The target was a lipocalin-like domain-containing protein from Bacteroidota, with the sequence: MRGFGVFIVVMTTFISCNLSNKKQIENLKETGNNLEGTWKLVYGEIRENDSVVVRDLSKADFIKIINKSHFAFFNQKPKTSEGFYAGAGTYELKGEDYIETLEFIGADNLRNHKFPFKITIKGDSLIQTGLEEIKEAGLKRYIVEKYIRIGYENQINRLN

The starting binder was a nanobody, numbered sequentially rather than by an antibody scheme: EVQLVESGGGVVQPGGSLRLSCAASGFSISFATMYWYRQAAGIERELIARIKPDGGTRYVDSVKGRFTISRDNSENTMYLQMNSLRAEDTGLYYCAAQLPSGGAGDDPDYWGQGTLVTVSS

Predicted structure:
């Protein structure tokens, strides 16, 4: 009967390890739902003075790539190299407050300009809003941008 | 309010010259990529030239060596110098602007109303 007691203890230890691993995997999934990722713009709205304009995104691709410290965006039209536009920089995130510093841009007079936005992330959806003001350009407009997370899994789903 | 207003169109003989202007208000053109488009009757609007904030220019092959895009940031005005004009240059000429922070989409952010250029044979 001594072998059965040792065997029962080993079985109990094995079951406890499996349960602990499952809980750890579930926690990792919840924390992976954050700002980092590749995001495709699917809705854009500009409010300027008394007008509201919904952007036509049917013939262009706008993506934003965000890692722990940096953002980059790209706009490209599918049938031409004309109108290609990109920029990059650093960001600060505190709660919903999302401040971009534009450090890499073709317009020298925009370098190091800060854009204070609000963001909301729900799963694979990101909403970015805020006042876009470039005083040196005379530009003052309110933006509403909605993004979806894209990646290997999302691209497979969209092919179906 | 952002506005782009073209001027300088008119009637000219083949081989002649015109200078188009695009006066901008409500923003500084020094922050934008500025464009000239052309539309002949019954044809889709075509890009013919653009100038980036850094001053970089690009032209379609049909106008290279004949047309020159330029700008004067102090006057907030873009120009198109058109030399050696041909009958096929006849059309409605539009200026347009693309702002770097809002440039998502297929088309430029802002458009003018157009100015007519007629090259009579």
């Amino acid at each position: 009967m001594r072998g059965f007691g040792v065997f029962i203890v080993v079985m109990t230890t094995f079951i406890s390890c499996n349960l602990s691993n499952k809980k750890q995997i579930e926690n990792l999934k919840e924390t992976g739902n954050n700002l980092e990722g590749t995001w495709k713009l699917v809705y854009g709205e500009i409010r300027e003075n008394d007008s509201v304009v919904v952007r036509d995104l049917s013939k262009a691709d706008f993506i934003k790539i965000i890692n722990k410290s940096h953002f980059a965006f790209f706009n490209q039209k599918p049938k031409t190299s004309e109108g290609f536009y990109a920029g990059a920089g650093t960001y600060e995130l505190k709660g919903e407050d999302y401040i971009e510093t534009l450090e890499f841009i073709g317009a020298d007079n925009l370098r190091n300009h800060k854009f204070p936005f609000k963001i909301t992330i729900k799963g694979d959806s990101l909403i970015q809003t805020g006042l876009e003001e470039i005083k040196e350009a005379g530009l003052k407009r309110y933006i509403v941008e909605k993004y979806i997370r894209i990646g290997y899994e999302n691209q497979i789903n969209r092919l179906n | 309010e952002v506005q782009l207003v073209e001027s300088g169109g008119g009637v000219v003989q083949p081989g002649g010259s015109l200078r188009l202007s695009c006066a901008a208000s409500g923003f500084s053109i020094s922050f934008a990529t500025m464009y000239w488009y052309r539309q002949a009757a019954g044809i889709e609007r075509e890009l013919i030239a653009r100038i980036k904030p850094d001053g970089g220019t690009r032209y379609v092959d049909s106008v290279k060596g004949r047309f020159t895009i330029s700008r004067d940031n102090s006057e907030n005005t873009m120009y198109l110098q058109m030399n050696s004009l041909r009958a096929e240059d006849t059309g409605l000429y539009y200026c347009a602007a693309q702002l770097p922070s809002g440039g998502a989409g297929d088309d430029p952010d802002y458009w003018g109303q157009g100015t007519l250029v007629t090259v009579s044979s």

All structures and effects on binding described here come from computation rather than experiment.

The first trial made the swaps P100->Q and S101->I in the binder's CDR3 loop, for a large predicted gain. Q100 lay against target Y85, and binder G102 took over the backbone hydrogen bond to that tyrosine. I101 gave up serine's hydrogen bond to target E132 and reached L102 and F115, a nonpolar patch that plausibly suits isoleucine better. Neither swap was tested alone, and the pair became the parent, the design on which subsequent swaps were made.

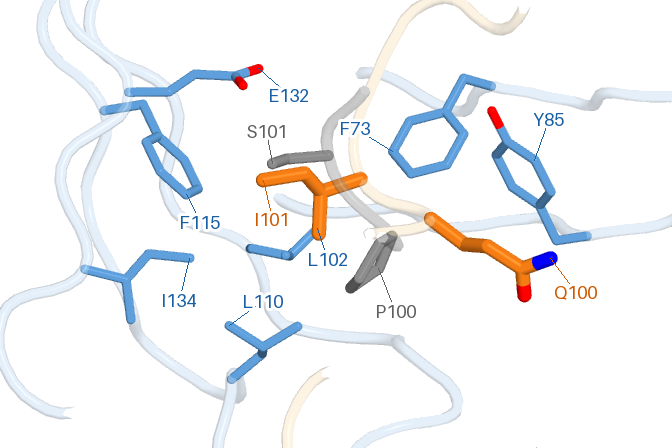
S101->I and P100->Q near Y85, L102 and F115, with old side chains gray, new ones orange and target residues blue. The close-ups each come from a single predicted structure, whose polar contacts are dashed; the discussion ignores those that don't recur across predictions.

In the second trial, R50->K and P53->G in CDR2 were predicted to destabilize the complex. R50 had formed a salt bridge with target E82, and P53 had rested on target A107. Neither replacement held a lasting contact, although lysine preserved the positive charge. The parent was kept.

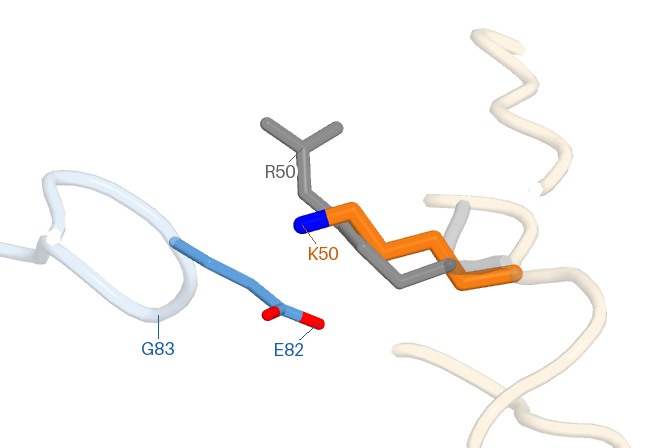
R50->K beside target E82 and G83.

The third trial, G102->F with G103->K in CDR3, gave a large predicted loss. F102 reached target F73, L102 and F115, but the backbone at binder position 103 exchanged its hydrogen bonds to target R55 and E145 for one to Y85. Binder Y110 also lost hold of target L139 and R141, suggesting that the added bulk displaced the loop.

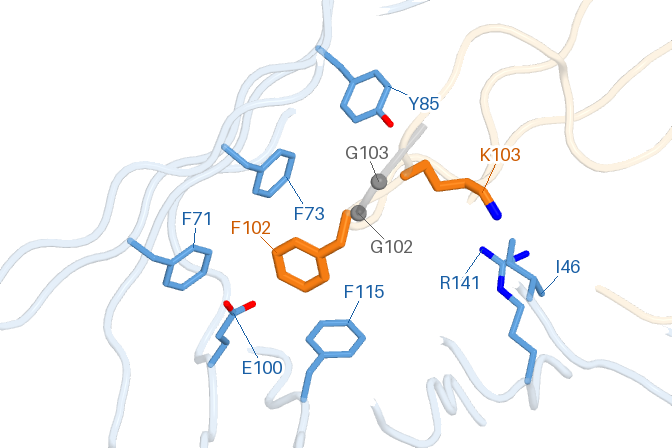
G103->K and G102->F among target F73, Y85, F115 and R141.

Combining L99->D, G103->N and Y110->H in CDR3 was predicted to destabilize the complex severely. In the parent, L99 and Y110 both touched target L139, Y110 hydrogen-bonded to target E48 and R141, and G103 bonded to target R55 and E145. The variant could not be placed reliably, so a penalty for putting charge beside a leucine is only one possible explanation.

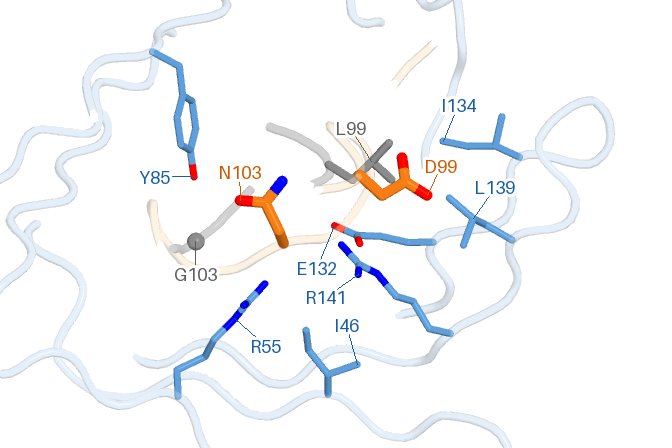
G103->N and L99->D, overlaid on the parent's pose, near target R55, I134 and L139.

A large predicted loss also followed Y35->F in CDR1, P53->K in CDR2 and D106->E in CDR3. Y35 had only grazed target E82, and P53 had touched A107, whereas D106 had hydrogen-bonded to target S58 and the backbone of K59 and A60. The longer glutamate may fit that loop poorly, but the variant's modelled position was too uncertain to tell.

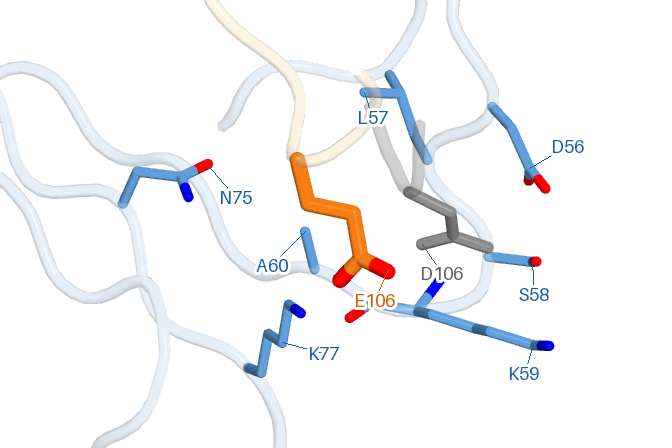
D106->E beside target D56 to A60 and K77.

The sixth trial joined F31->L, R58->N and D106->I, one in each CDR, and the predicted loss was again large. It removed an aromatic ring from target L110 and I134, a salt bridge from target E82 and a hydrogen-bond acceptor from target S58. No dependable arrangement of the complex emerged, leaving the cause unresolved.

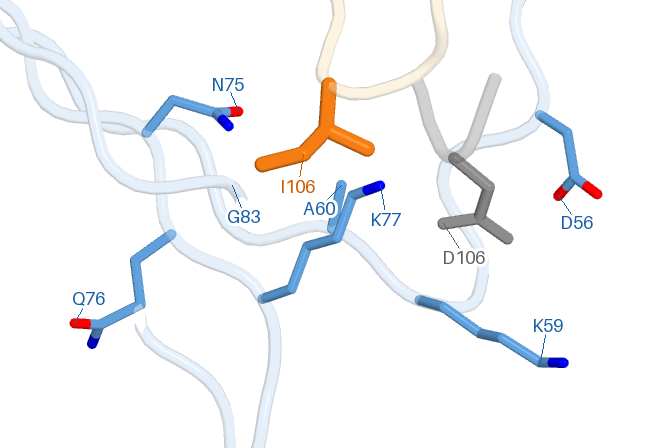
D106->I, overlaid on the parent's pose, near target D56, K59, A60 and K77.

R58->Y in CDR2 and D106->G in CDR3 were together predicted to stabilize the complex. Y58 lay against target E82 in place of the salt bridge. G106 kept the backbone hydrogen bonds to target D56 and K77, shedding both aspartate's side-chain bonds and its like-charge approach to D56. Binder A104 gained backbone bonds to target R55 and Y85. Either swap could have been responsible, and both passed into the new parent.

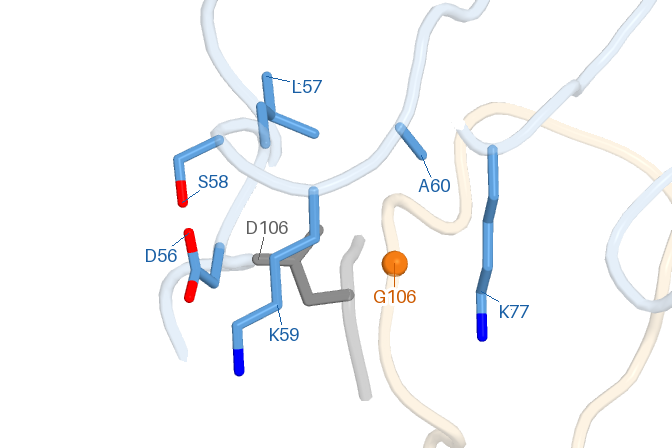
D106->G near target D56, S58, K59 and K77.

The eighth trial, F27->W and F31->N in CDR1, produced a predicted loss. W27 touched target L139 as phenylalanine had. N31 retained target N109 and L110 but no longer reached I134, E136 or A137, which suggests that a small polar amide cannot cover this surface as a ring does.

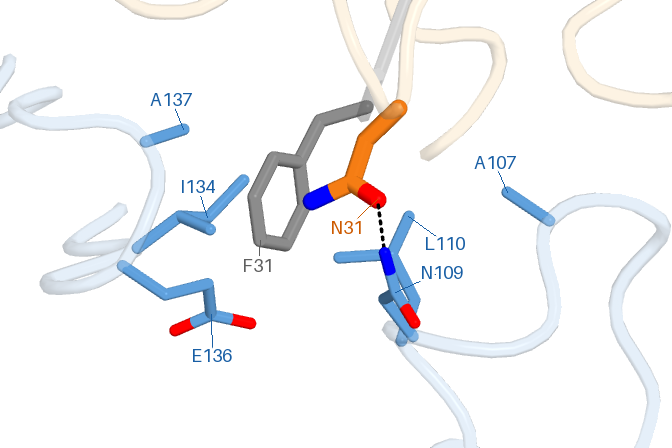
F31->N among target N109, L110, I134, E136 and A137.

Introducing G102->R and A104->S into CDR3 left predicted stability essentially unchanged. R102 kept the backbone bond to target Y85 and added salt bridges to E100, E132 and E145, though it also approached the target's positive K64. S104 lost alanine's backbone bonds to target R55 and Y85. These effects, with the cost of withdrawing charges from water, may have cancelled. Neither swap was retained.

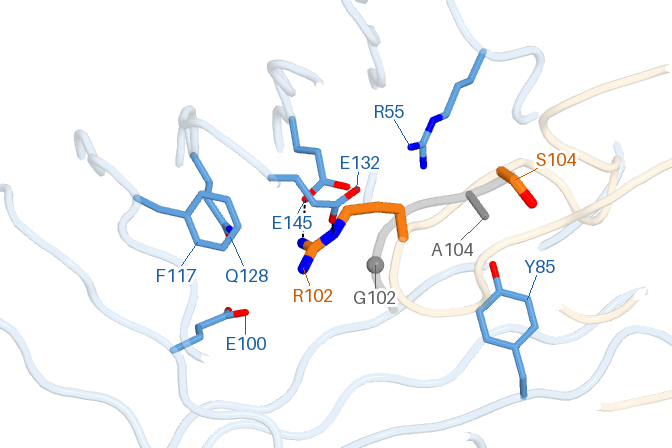
G102->R and A104->S near target R55, Y85, E100, E132 and E145.

In the tenth trial, S28->F in CDR1 and G103->D in CDR3 were predicted to destabilize the complex strongly. F28 preserved the backbone bond to target A137 and also touched E136. D103 formed salt bridges with target R55 and R141 but sat close to E132, while binder G102 lost its bond to target Y85. Repulsion or backbone strain may have outweighed the new ion pairs.

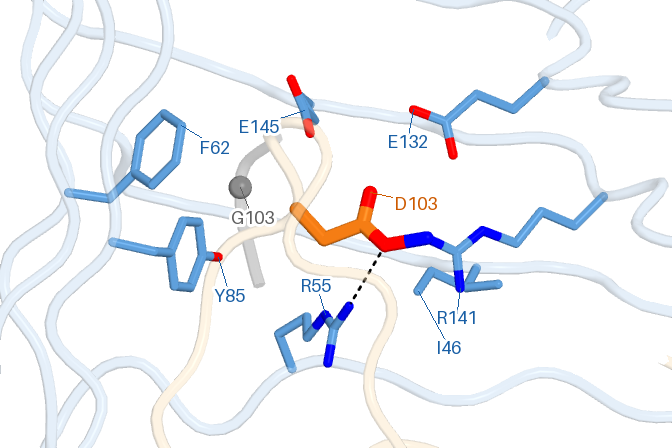
G103->D among target R55, E132, R141 and E145.

The CDR3 pair G105->Q and G106->L brought a predicted loss. Where G105 had made only glancing contact, Q105 met target R141 and Y85. L106 settled against target L57, A60, F62 and N75, but without glycine's backbone bonds to D56 and K77. The extra packing apparently did not repay that loss of anchoring.

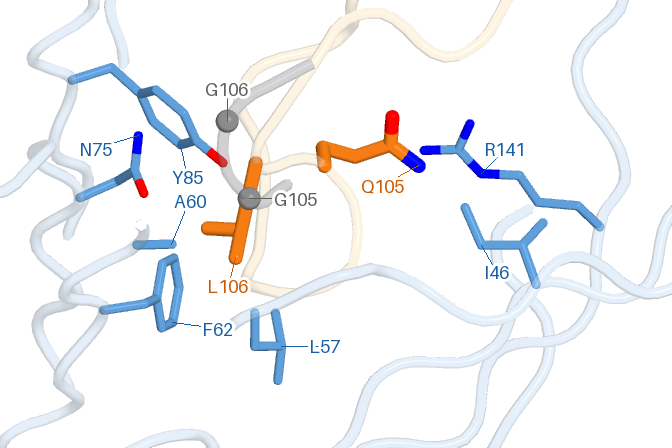
G106->L and G105->Q near target L57, F62, Y85 and R141, with the parent overlaid on the new pose.

The twelfth trial combined L99->M, G103->A and G106->D in CDR3 and yielded a predicted gain. M99 stayed on target L139 but left I134, which binder I101 now reached along with target L110. A103 kept the backbone bond to target R55 and fitted against L41, F62 and E145, suggesting room for a methyl group. The restored D106 hydrogen-bonded along target S58 to A60, despite the nearby charge of D56. All three swaps entered the parent, their separate contributions unknown.

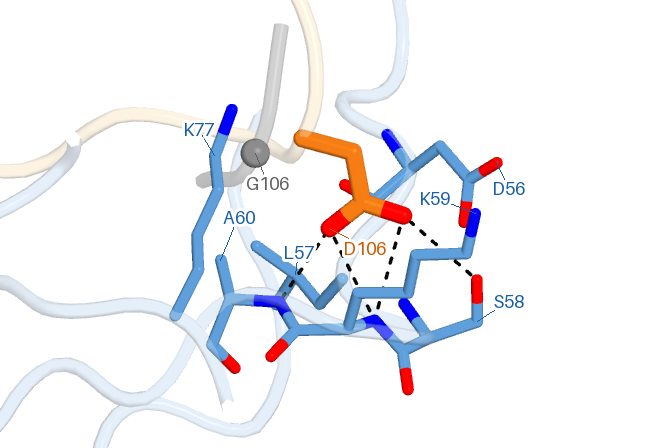
G106->D alongside target D56 to A60 and K77.

K52->Y in CDR2, with Q100->Y and Y110->K in CDR3, was predicted to destabilize the complex. Position 52 remained peripheral, and Y100 touched target Y85 as glutamine had. K110 formed a salt bridge with target E48 but lacked tyrosine's contacts with L139 and R141. Binder I101 also withdrew from target L102, E132 and I134, so reduced packing is a likely contributor.

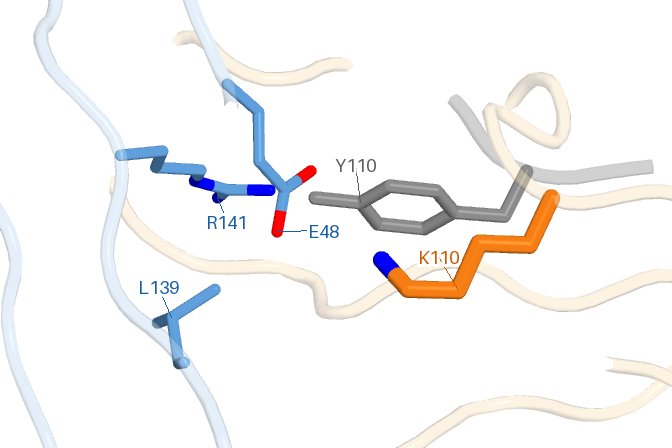
Y110->K near target E48, L139 and R141.

A predicted loss came from S28->H in CDR1 with G105->Q in CDR3. H28 kept serine's contacts with target A137 and added a hydrogen bond to the E136 backbone, while Q105 leaned on target R55, which glycine had only brushed. Binder A103 and D109 lost touch with target F62 and I46, respectively, but the contacts do not clearly explain the result.

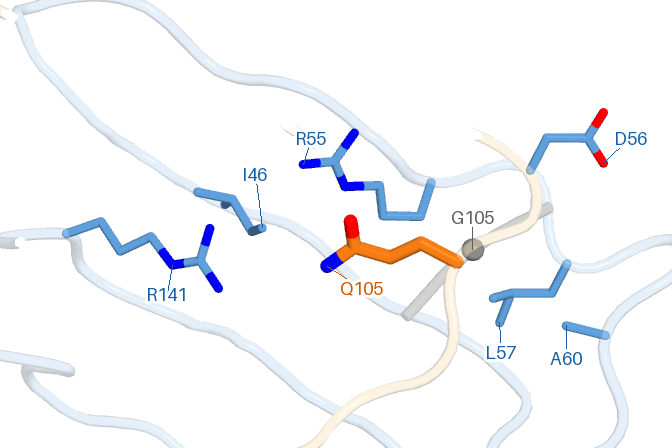
G105->Q near target I46, R55 and D56.

The fifteenth trial, Y58->A in CDR2 and I101->V in CDR3, was predicted to destabilize the complex. A58 scarcely reached target E82. I101 had spanned target L102, L110, F115, E132 and I134, whereas valine retained only L110. Both side chains were probably too short to fill the space vacated.

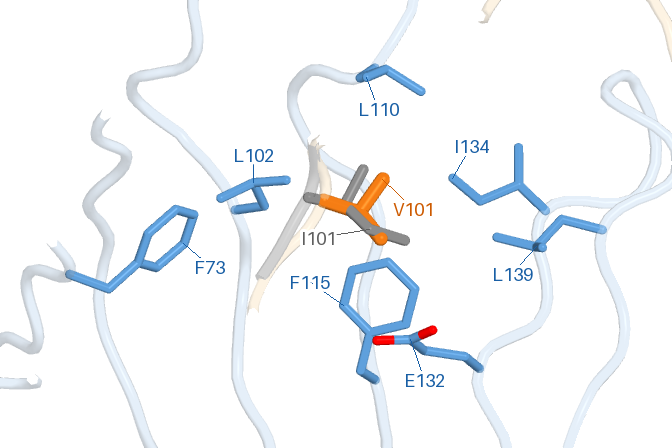
I101->V among target L102, L110, F115, E132 and I134.

Making the adjacent CDR3 swaps A104->S, G105->P and D106->S resulted in a predicted loss. S104 gained backbone bonds to target R55 and Y85, and P105 met target I46. S106, however, bonded only to the backbone of target D56, abandoning aspartate's hydrogen bonds to S58, K59, A60 and K77. That thinner network, or proline's rigidity, could account for the outcome.

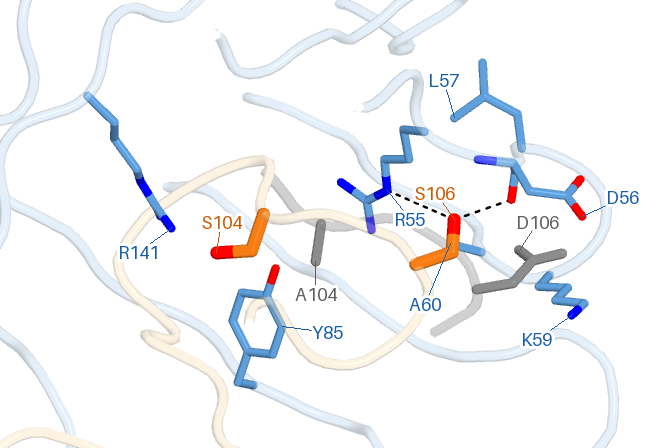
D106->S and A104->S near target R55, D56, K59 and Y85.

G102->R and A104->S were then tried on the parent carrying M99, A103 and D106, and gave a large predicted loss. R102 paired with target E132 and E145, and S104 hydrogen-bonded to target Y85, where alanine had rested. Meanwhile, binder A103 lost its packing against target E145, as did binder D106 against target D56 and L57. Since the same pair had been neutral earlier, the fuller loop may have had less freedom to accommodate it.

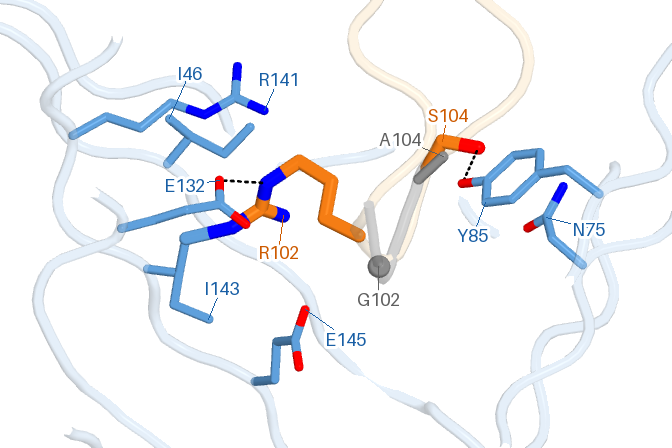
G102->R and A104->S near target Y85, E132, I143 and E145.

In the eighteenth trial, K52->V in CDR2 and Y110->R in CDR3 were predicted to destabilize the complex. V52 lost lysine's marginal contact with target F84. Like lysine before it, R110 formed a salt bridge with target E48 at the expense of L139 and R141, and binder I101 again left target L102, E132 and I134. Charge pairing thus seemed a poor substitute for tyrosine's ring and hydroxyl.

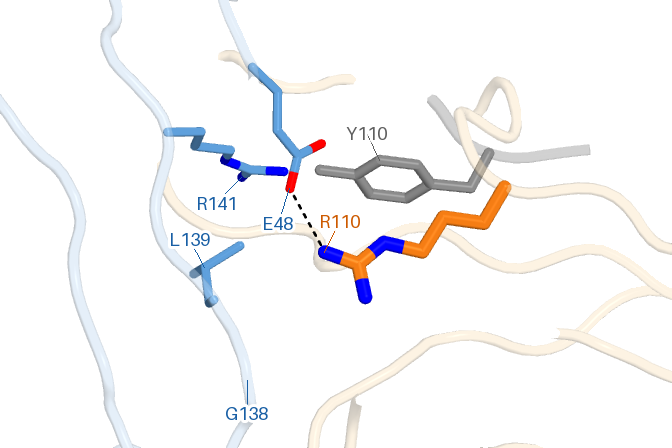
Y110->R beside target E48, L139 and R141.

The best design overall came from the twelfth trial. It carried R58->Y, L99->M, P100->Q, S101->I and G103->A, had a confidently modelled interface and represented a large predicted gain over the start: EVQLVESGGGVVQPGGSLRLSCAASGFSISFATMYWYRQAAGIERELIARIKPDGGTYYVDSVKGRFTISRDNSENTMYLQMNSLRAEDTGLYYCAAQMQIGAAGDDPDYWGQGTLVTVSS

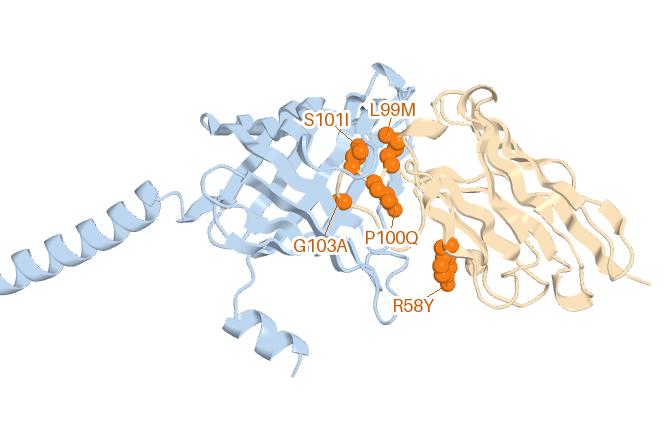
The final complex, with the target pale blue, the binder pale orange and side chains that differ from the start as orange spheres.

Against this target, the predictions favor an interface carried mainly by CDR3, although every preference is inferred from swaps made in combination. Binder position 101 suits a hydrophobic side chain large enough to reach target L102 and F115, supported by Q100 on target Y85 and a nonpolar residue at 99 on target L139. Positions 102 to 105 are best kept small, with alanine or glycine at 103. Position 106 suits aspartate or glycine, both of which preserved backbone bonds to target D56 and K77, and position 110 suits tyrosine, which links target E48, L139 and R141. Outside CDR3, the predictions favor aromatic F31 over target L110 and I134, P53 on target A107, and R50 and Y58 at target E82. They disfavor trimming these side chains, crowding the small residues of CDR3, and adding salt bridges at the cost of packing or backbone hydrogen bonds.